# Side-chain edits in a minibinder for ribosomal protein uL29

The target is the large ribosomal subunit protein uL29 of Gluconobacter oxydans: MADTYKPADLRAKSEDELNALLLDLKREQINHRFSAATGQSENTSRVKVVRRAVARIKTLAHQSKNRAGAKTSAAKS

The starting design is a minibinder of 75 residues: SREEERAEAYGRILEEEAEENDNEDVIELILSDGKKQMEIVYRKSPKVLRKLQRLYRRTERKLERVRRERERANQ

The two are predicted to dock like this:
């Protein structure tokens, strides 16, 4: 439960790690939204956790791309 | 009908997710889920299937734009 979704923990992750986590959370988020649209209420606490984490990752990925881009994308390729 | 409501809700969810995300991998995930859903409704509701196909095509166009923009930015 005290998981990898805290802002400090997310900042420590690489761009690749953030992208993989984003995909996992998006899968879960889409499944939750579809279940809610077709059934009873789901685990709303988890839904909020996932939504918050996705928003944080998108923000961090944007900032990380600006910093890491100079190191990882050498202009020779 | 209930099947139409489900498929319309699914299509709206996919469209919103595709609009909110510019990440190629996320958009590809959305397309994969949309394709699975279309196969589920394939023979149950032709009207809903056509609607899903329209939304799927729109999302494919976005993926192509995002991919092209990324290629230009990297080169």
């Amino acid at each position: 439960m005290a998981d990898t979704y805290k802002p400090a923990d997310l900042r420590a992750k690489s761009e690749d790690e953030l992208n993989a986590l984003l995909l996992d959370l998006k899968r879960e988020q889409i499944n939750h939204r579809f279940s809610a649209a077709t059934g009873q209420s789901e685990n709303t606490s988890r839904v909020k956790v996932v939504r918050r984490a996705v928003a944080r990752i998108k923000t961090l990925a944007h900032q990380s791309k600006n910093r890491a881009g100079a190191k990882t994308s050498a202009a020779k390729s | 009908s209930r099947e139409e409501e489900r498929a319309e809700a699914y299509g709206r969810i996919l469209e919103e997710e595709a609009e909110e995300n510019d990440n190629e991998d996320v958009i590809e995930l959305i397309l994969s889920d949309g394709k699975k859903q279309m196969e589920i409704v394939y023979r149950k509701s032709p009207k809903v299937l056509r609607k899903l196909q329209r939304l799927y095509r729109r999302t494919e166009r976005k993926l192509e734009r995002v991919r092209r923009e990324r290629e230009r930015a990297n080169q």

The site on the target is helical. It combines nonpolar side chains (Leu22, Leu23, Ile30, Phe34) with basic ones (Lys26, Arg27, Arg33, Lys58) and the polar Asn19 and Thr38. The binder meets it with two helices and their connecting loop.

All structures and binding effects described here come from computation rather than experiment. Each mutant is compared with the working design, the best so far, which is initially the starting sequence.

## Aspartate 25 to leucine

Asp25, in the binder's second helix, hydrogen-bonds to target Asn19 and rests against Leu23. Leucine is strongly disfavored by the calculation. No reliable binding geometry emerges, perhaps because a hydrocarbon side chain suits the neighboring amide poorly.

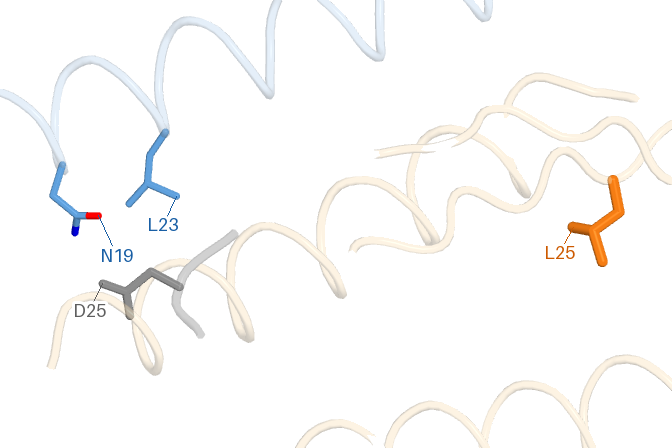
Aspartate 25 to leucine, laid onto the earlier design's pose, with the old side chain gray, the new one orange, and target Asn19 and Leu23 blue. Throughout, dashed lines are the polar contacts of just the one model drawn; some don't hold up in repeat predictions, and the text doesn't count them.

## Glutamate 17 to aspartate

Glu17, in the binder's first helix, forms salt bridges with target Lys26 and Arg33 and touches Ile30. With aspartate, predicted binding is greatly reduced. The binder's placement becomes uncertain although the charge is retained, suggesting that reach matters.

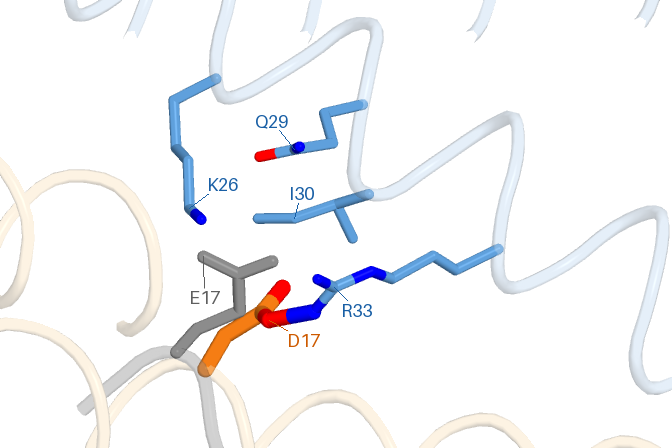
Glutamate 17 to aspartate, with target Lys26, Ile30 and Arg33.

## Tyrosine 10 to isoleucine

Binder Tyr10, in the first helix, lies against target Phe34. Predicted binding is essentially unchanged by isoleucine, so tyrosine stays. Ile10 keeps the contact, and binder Leu14 and Gln37 also meet Phe34, possibly offsetting the lost ring.

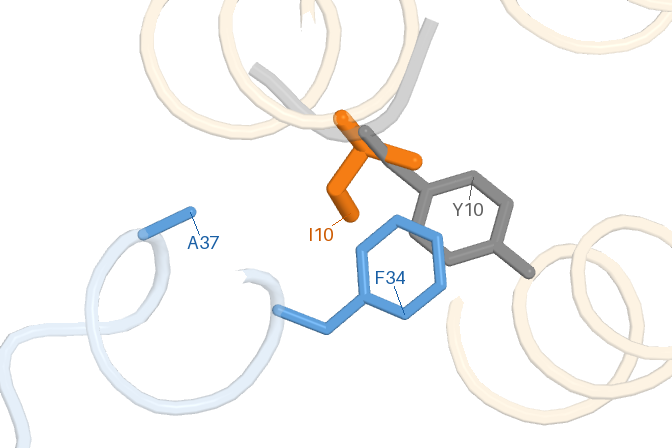
Tyrosine 10 to isoleucine, with target Phe34 and Ala37.

## Asparagine 23 to leucine

From the binder's loop, Asn23 hydrogen-bonds to target Asn19. The leucine mutant is predicted to bind worse. Its contacts cannot be assigned, but leucine's inability to make that bond is a likely cause.

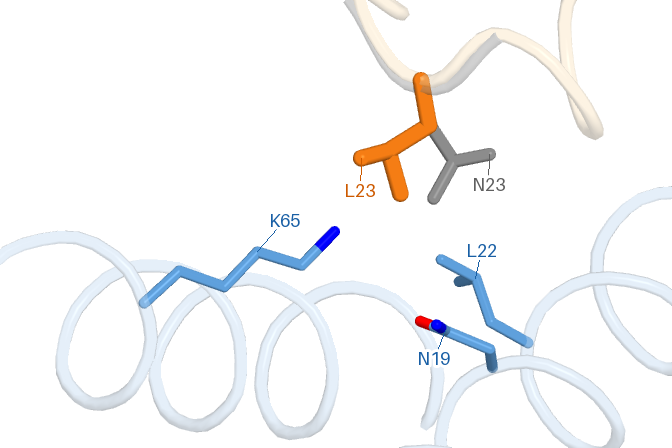
Asparagine 23 to leucine, near target Asn19, Leu22 and Lys65.

## Glutamate 16 to leucine

Glu16, on the binder's first helix, makes a salt bridge with target Arg33. The modelled interaction gets weaker with leucine. The complex is poorly defined, plausibly because the arginine loses an acidic partner.

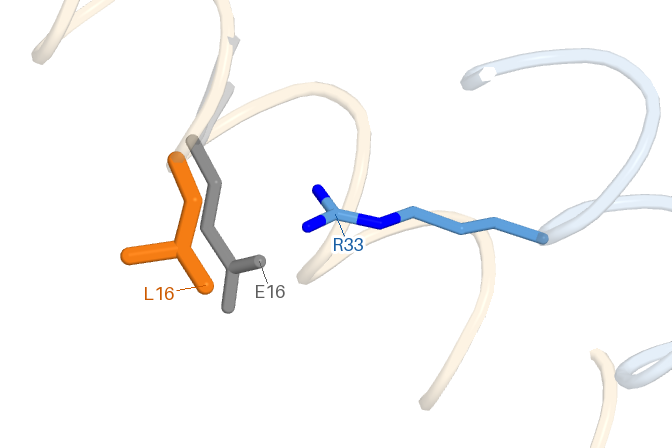
Glutamate 16 to leucine, beside target Arg33.

## Alanine 9 to proline

Binder Ala9 only grazes target Ala37. Proline is disfavored by the calculation. No dependable pose results; proline lacks a backbone amide hydrogen and may distort the first helix, where it sits.

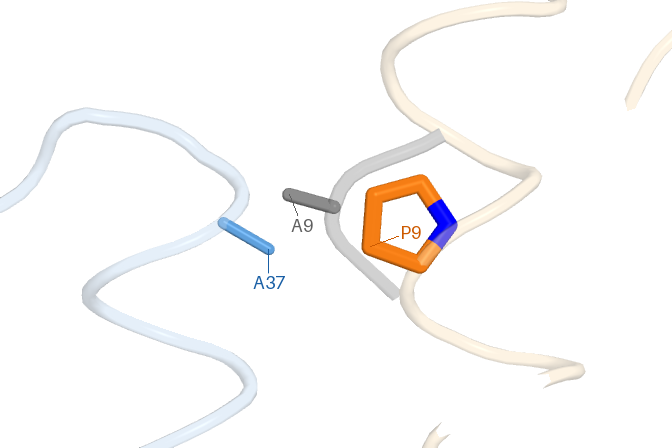
Alanine 9 to proline, beside target Ala37.

## Glutamate 17 to leucine

This edit puts a nonpolar group where binder Glu17 bridges target Lys26 and Arg33. The mutant is predicted to bind far worse. Its docking is unresolved, and any packing against target Ile30 presumably cannot replace the salt bridges.

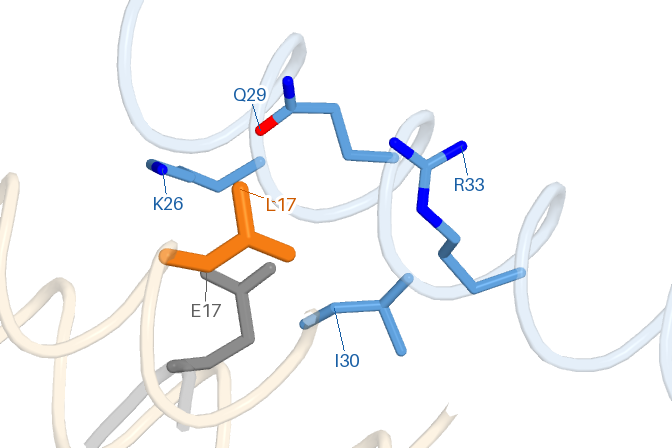
Glutamate 17 to leucine, with target Lys26, Ile30 and Arg33.

## Valine 26 to tryptophan

Val26, in the binder's second helix, nestles among target Leu22, Leu23 and Lys26. Tryptophan reduces predicted binding. The model settles on no clear arrangement, probably because the indole is too bulky for this space.

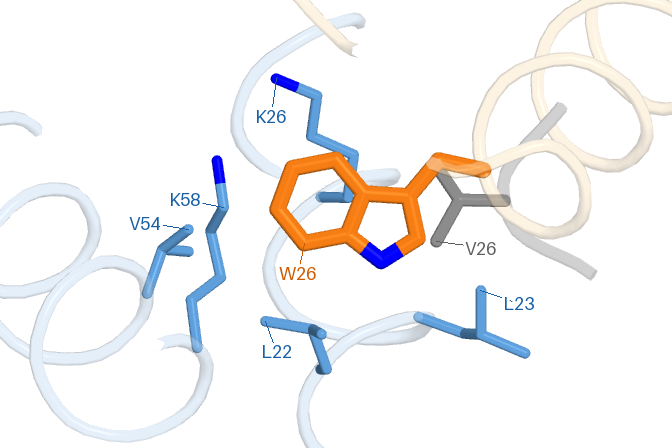
Valine 26 to tryptophan, among target Leu22, Leu23 and Lys26.

## Asparagine 21 to histidine

Asn21, in the binder's loop, hydrogen-bonds to target Lys58. With histidine, the modelled interaction gets weaker. The new contacts are uncertain, but the ring may fail to place an acceptor where the amide does.

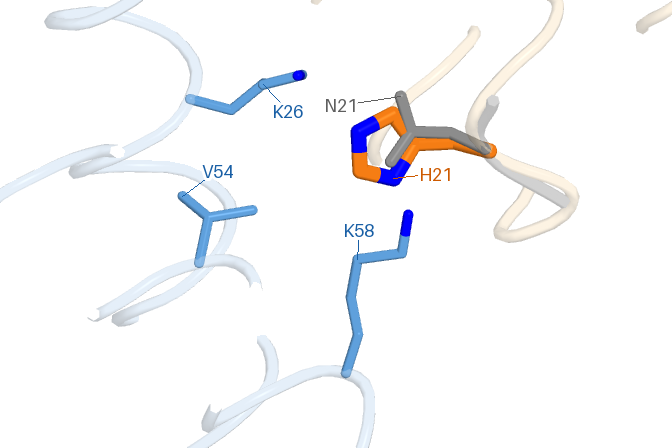
Asparagine 21 to histidine, near target Lys26, Val54 and Lys58.

## Asparagine 21 to tyrosine

A larger ring now replaces the same loop amide, the partner of target Lys58. The calculation disfavors tyrosine. Neither ring yields a trustworthy complex, which suggests that the position suits a compact polar group.

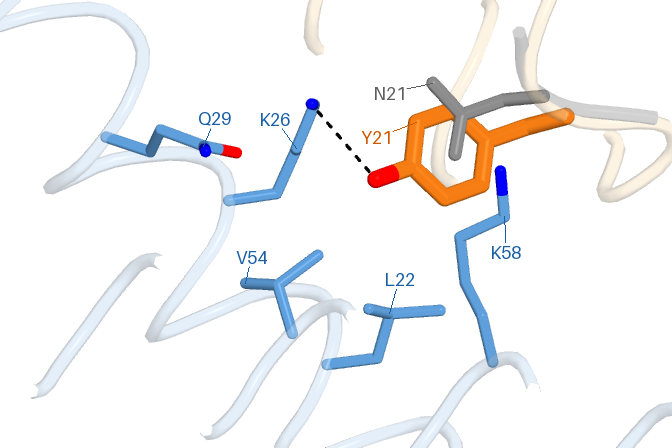
Asparagine 21 to tyrosine, near target Leu22, Lys26 and Lys58.

## Glutamate 16 to tyrosine

Here the binder acid paired with target Arg33 becomes aromatic. Predicted binding is reduced, and the binding mode is unclear. Tyrosine can stack against arginine, but this result and the leucine mutant both point to a need for charge.

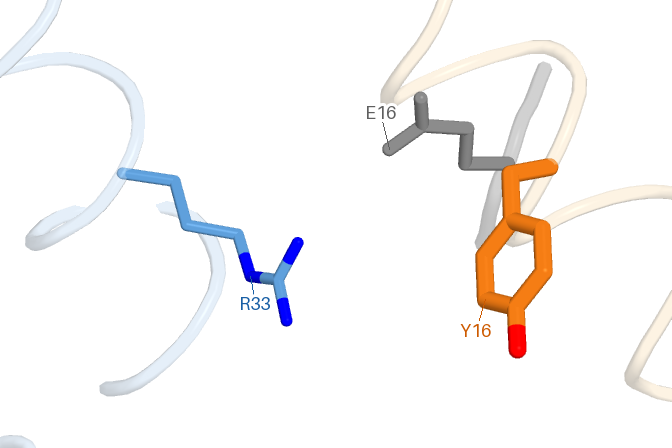
Glutamate 16 to tyrosine, beside target Arg33.

## Aspartate 25 to asparagine

Binder Asp25, which contacts target Asn19 and Leu23, becomes its neutral amide. Predicted binding is about the same, and aspartate is kept. Asn25 touches Leu23 but loses the hydrogen bond, so leucine's earlier penalty probably reflects polarity or shape more than that bond.

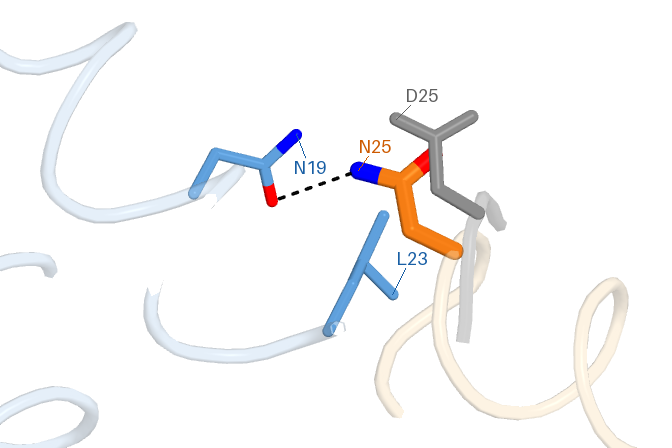
Aspartate 25 to asparagine, with target Asn19 and Leu23.

## Isoleucine 13 to lysine

Ile13, in the binder's first helix, presses against target Arg33 and Phe34. The modelled interaction gets much weaker with lysine. No convincing pose remains, likely because the edit removes branched nonpolar surface and brings positive charge near the arginine.

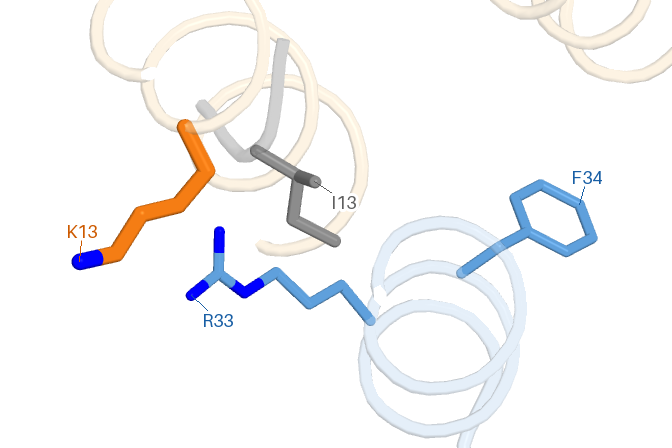
Isoleucine 13 to lysine, with target Arg33 and Phe34.

## Glutamate 17 to lysine

This edit reverses the binder charge between target Lys26 and Arg33. It is strongly disfavored by the calculation, which leaves the interface undefined. Repulsion may contribute, though all the replacements at this position are consistent with a need for a carboxylate at glutamate's length.

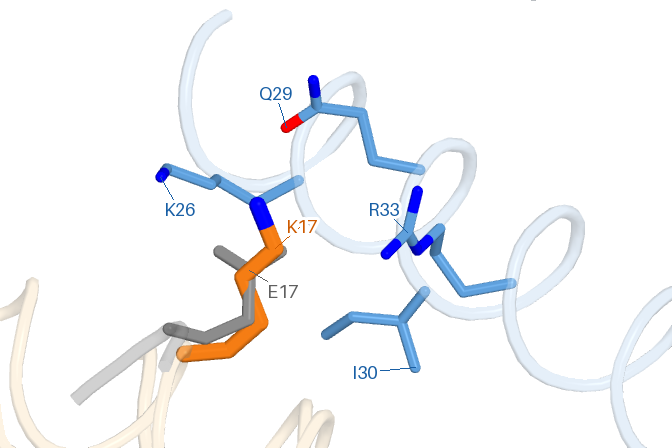
Glutamate 17 to lysine, with target Lys26, Ile30 and Arg33.

## Glycine 34 to isoleucine

Gly34, in the binder's second helix, has no persistent contact with the target. With isoleucine, predicted binding is greatly improved, and this mutant becomes the working design.

Ile34 makes no lasting target contact either, and binder Leu29 stops touching target Lys26, so the contacts do not explain the gain. One possibility is that replacing a flexible glycine steadies the helix or fills space within the binder.

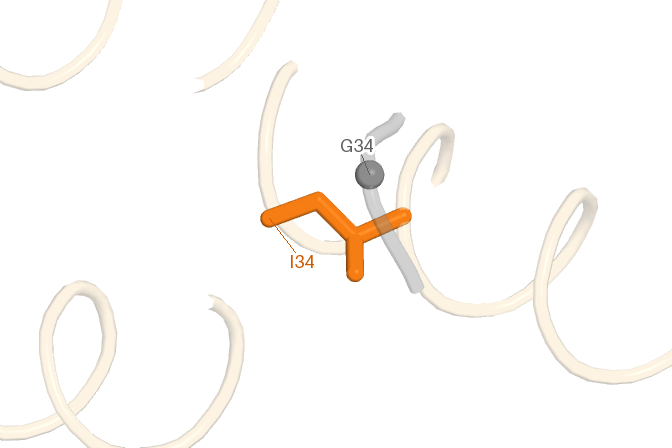
Glycine 34 to isoleucine, with no target residue near enough to draw.

## Arginine 6 to glutamate

In the working design, Arg6 of the first helix leans on target Phe34. Glutamate leaves predicted binding about level and is not adopted. Glu6 touches target Thr38 instead, suggesting that this end of the interface tolerates either charge.

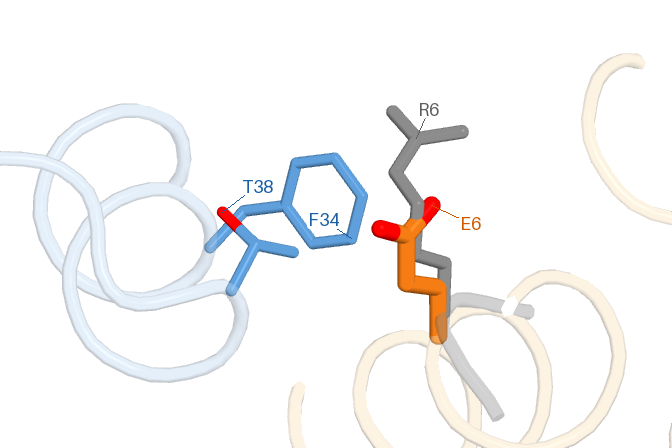
Arginine 6 to glutamate, with target Phe34 and Thr38.

## Tyrosine 10 to isoleucine, alongside Ile34

Binder Tyr10 now contacts both Ile30 and Phe34 of the target. The isoleucine mutant is predicted to bind better and becomes the working design.

Ile10 retains only the Phe34 contact, while binder Leu14 joins it there and Arg6 withdraws. Binder Asp33 also gains a salt bridge with target Arg27. Since the same edit is neutral in the starting design, its benefit appears to depend on Ile34, perhaps through a change in how the helices sit on the target.

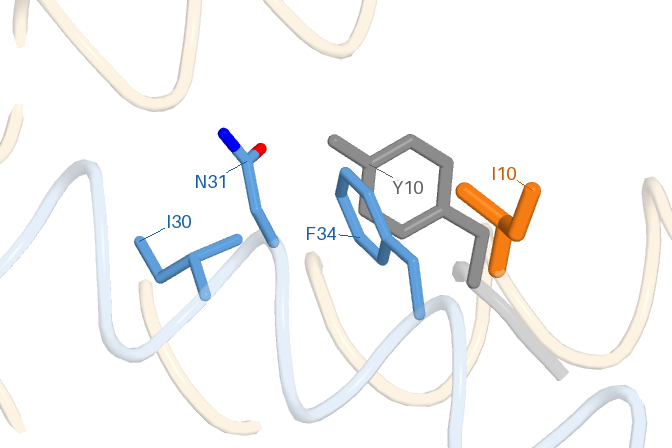
Tyrosine 10 to isoleucine, with target Ile30, Asn31 and Phe34.

## Isoleucine 13 to valine

This edit trims a carbon from binder Ile13, which lies against target Arg33 and Phe34. Predicted binding is roughly unchanged, so isoleucine remains. Val13 keeps both contacts, binder Ala9 meets target Ala37, and binder Glu20 forms a salt bridge with target Arg33. A smaller branched hydrocarbon seems sufficient.

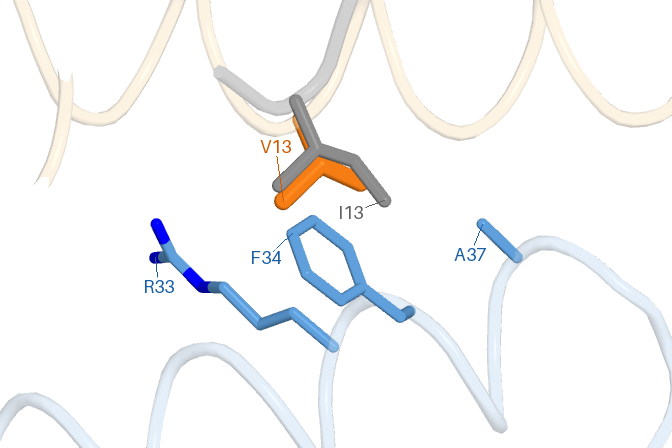
Isoleucine 13 to valine, with target Arg33, Phe34 and Ala37.

## The final design

The best design carries glycine 34 to isoleucine and tyrosine 10 to isoleucine. It is predicted to bind far better than the start, with a confidently modelled interface.

Its sequence is: SREEERAEAIGRILEEEAEENDNEDVIELILSDIKKQMEIVYRKSPKVLRKLQRLYRRTERKLERVRRERERANQ

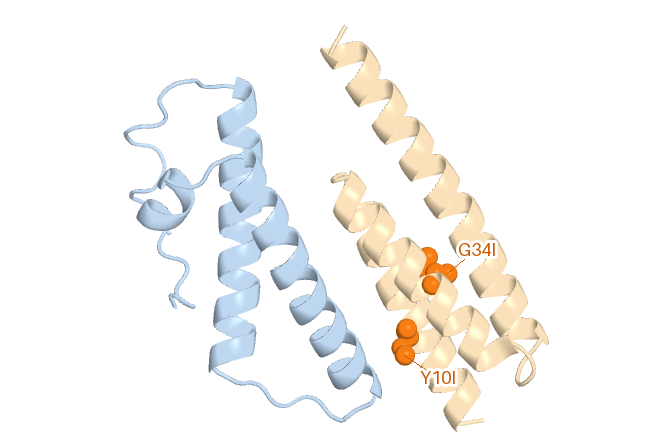
The final complex, with the target pale blue, the binder pale orange, and the edited Ile10 and Ile34 side chains as orange spheres.

## What this target wants from a binder

The predictions favor acids facing the target's basic side chains. Binder Glu17 appears to need both its charge and its length to span target Lys26 and Arg33, and Glu16 is preferred over the uncharged replacements tried. Binder Asp33 pairs with target Arg27, although no mutant tests it directly.

Around target Phe34, they favor aliphatic binder residues: isoleucine or valine at 13 and, once Ile34 is present, isoleucine at 10, with Leu14 alongside. Near target Asn19, Leu22, Leu23 and Lys58, compact binder residues do best: asparagines at 21 and 23, aspartate or asparagine at 25, and valine at 26. The largest predicted gain comes from isoleucine at binder position 34, so residues without steady target contact also deserve attention.

The calculations argue against lysine at binder positions 13 and 17, rings at 21 and 26, leucine in place of the polar contacts, and proline at 9 in the first helix.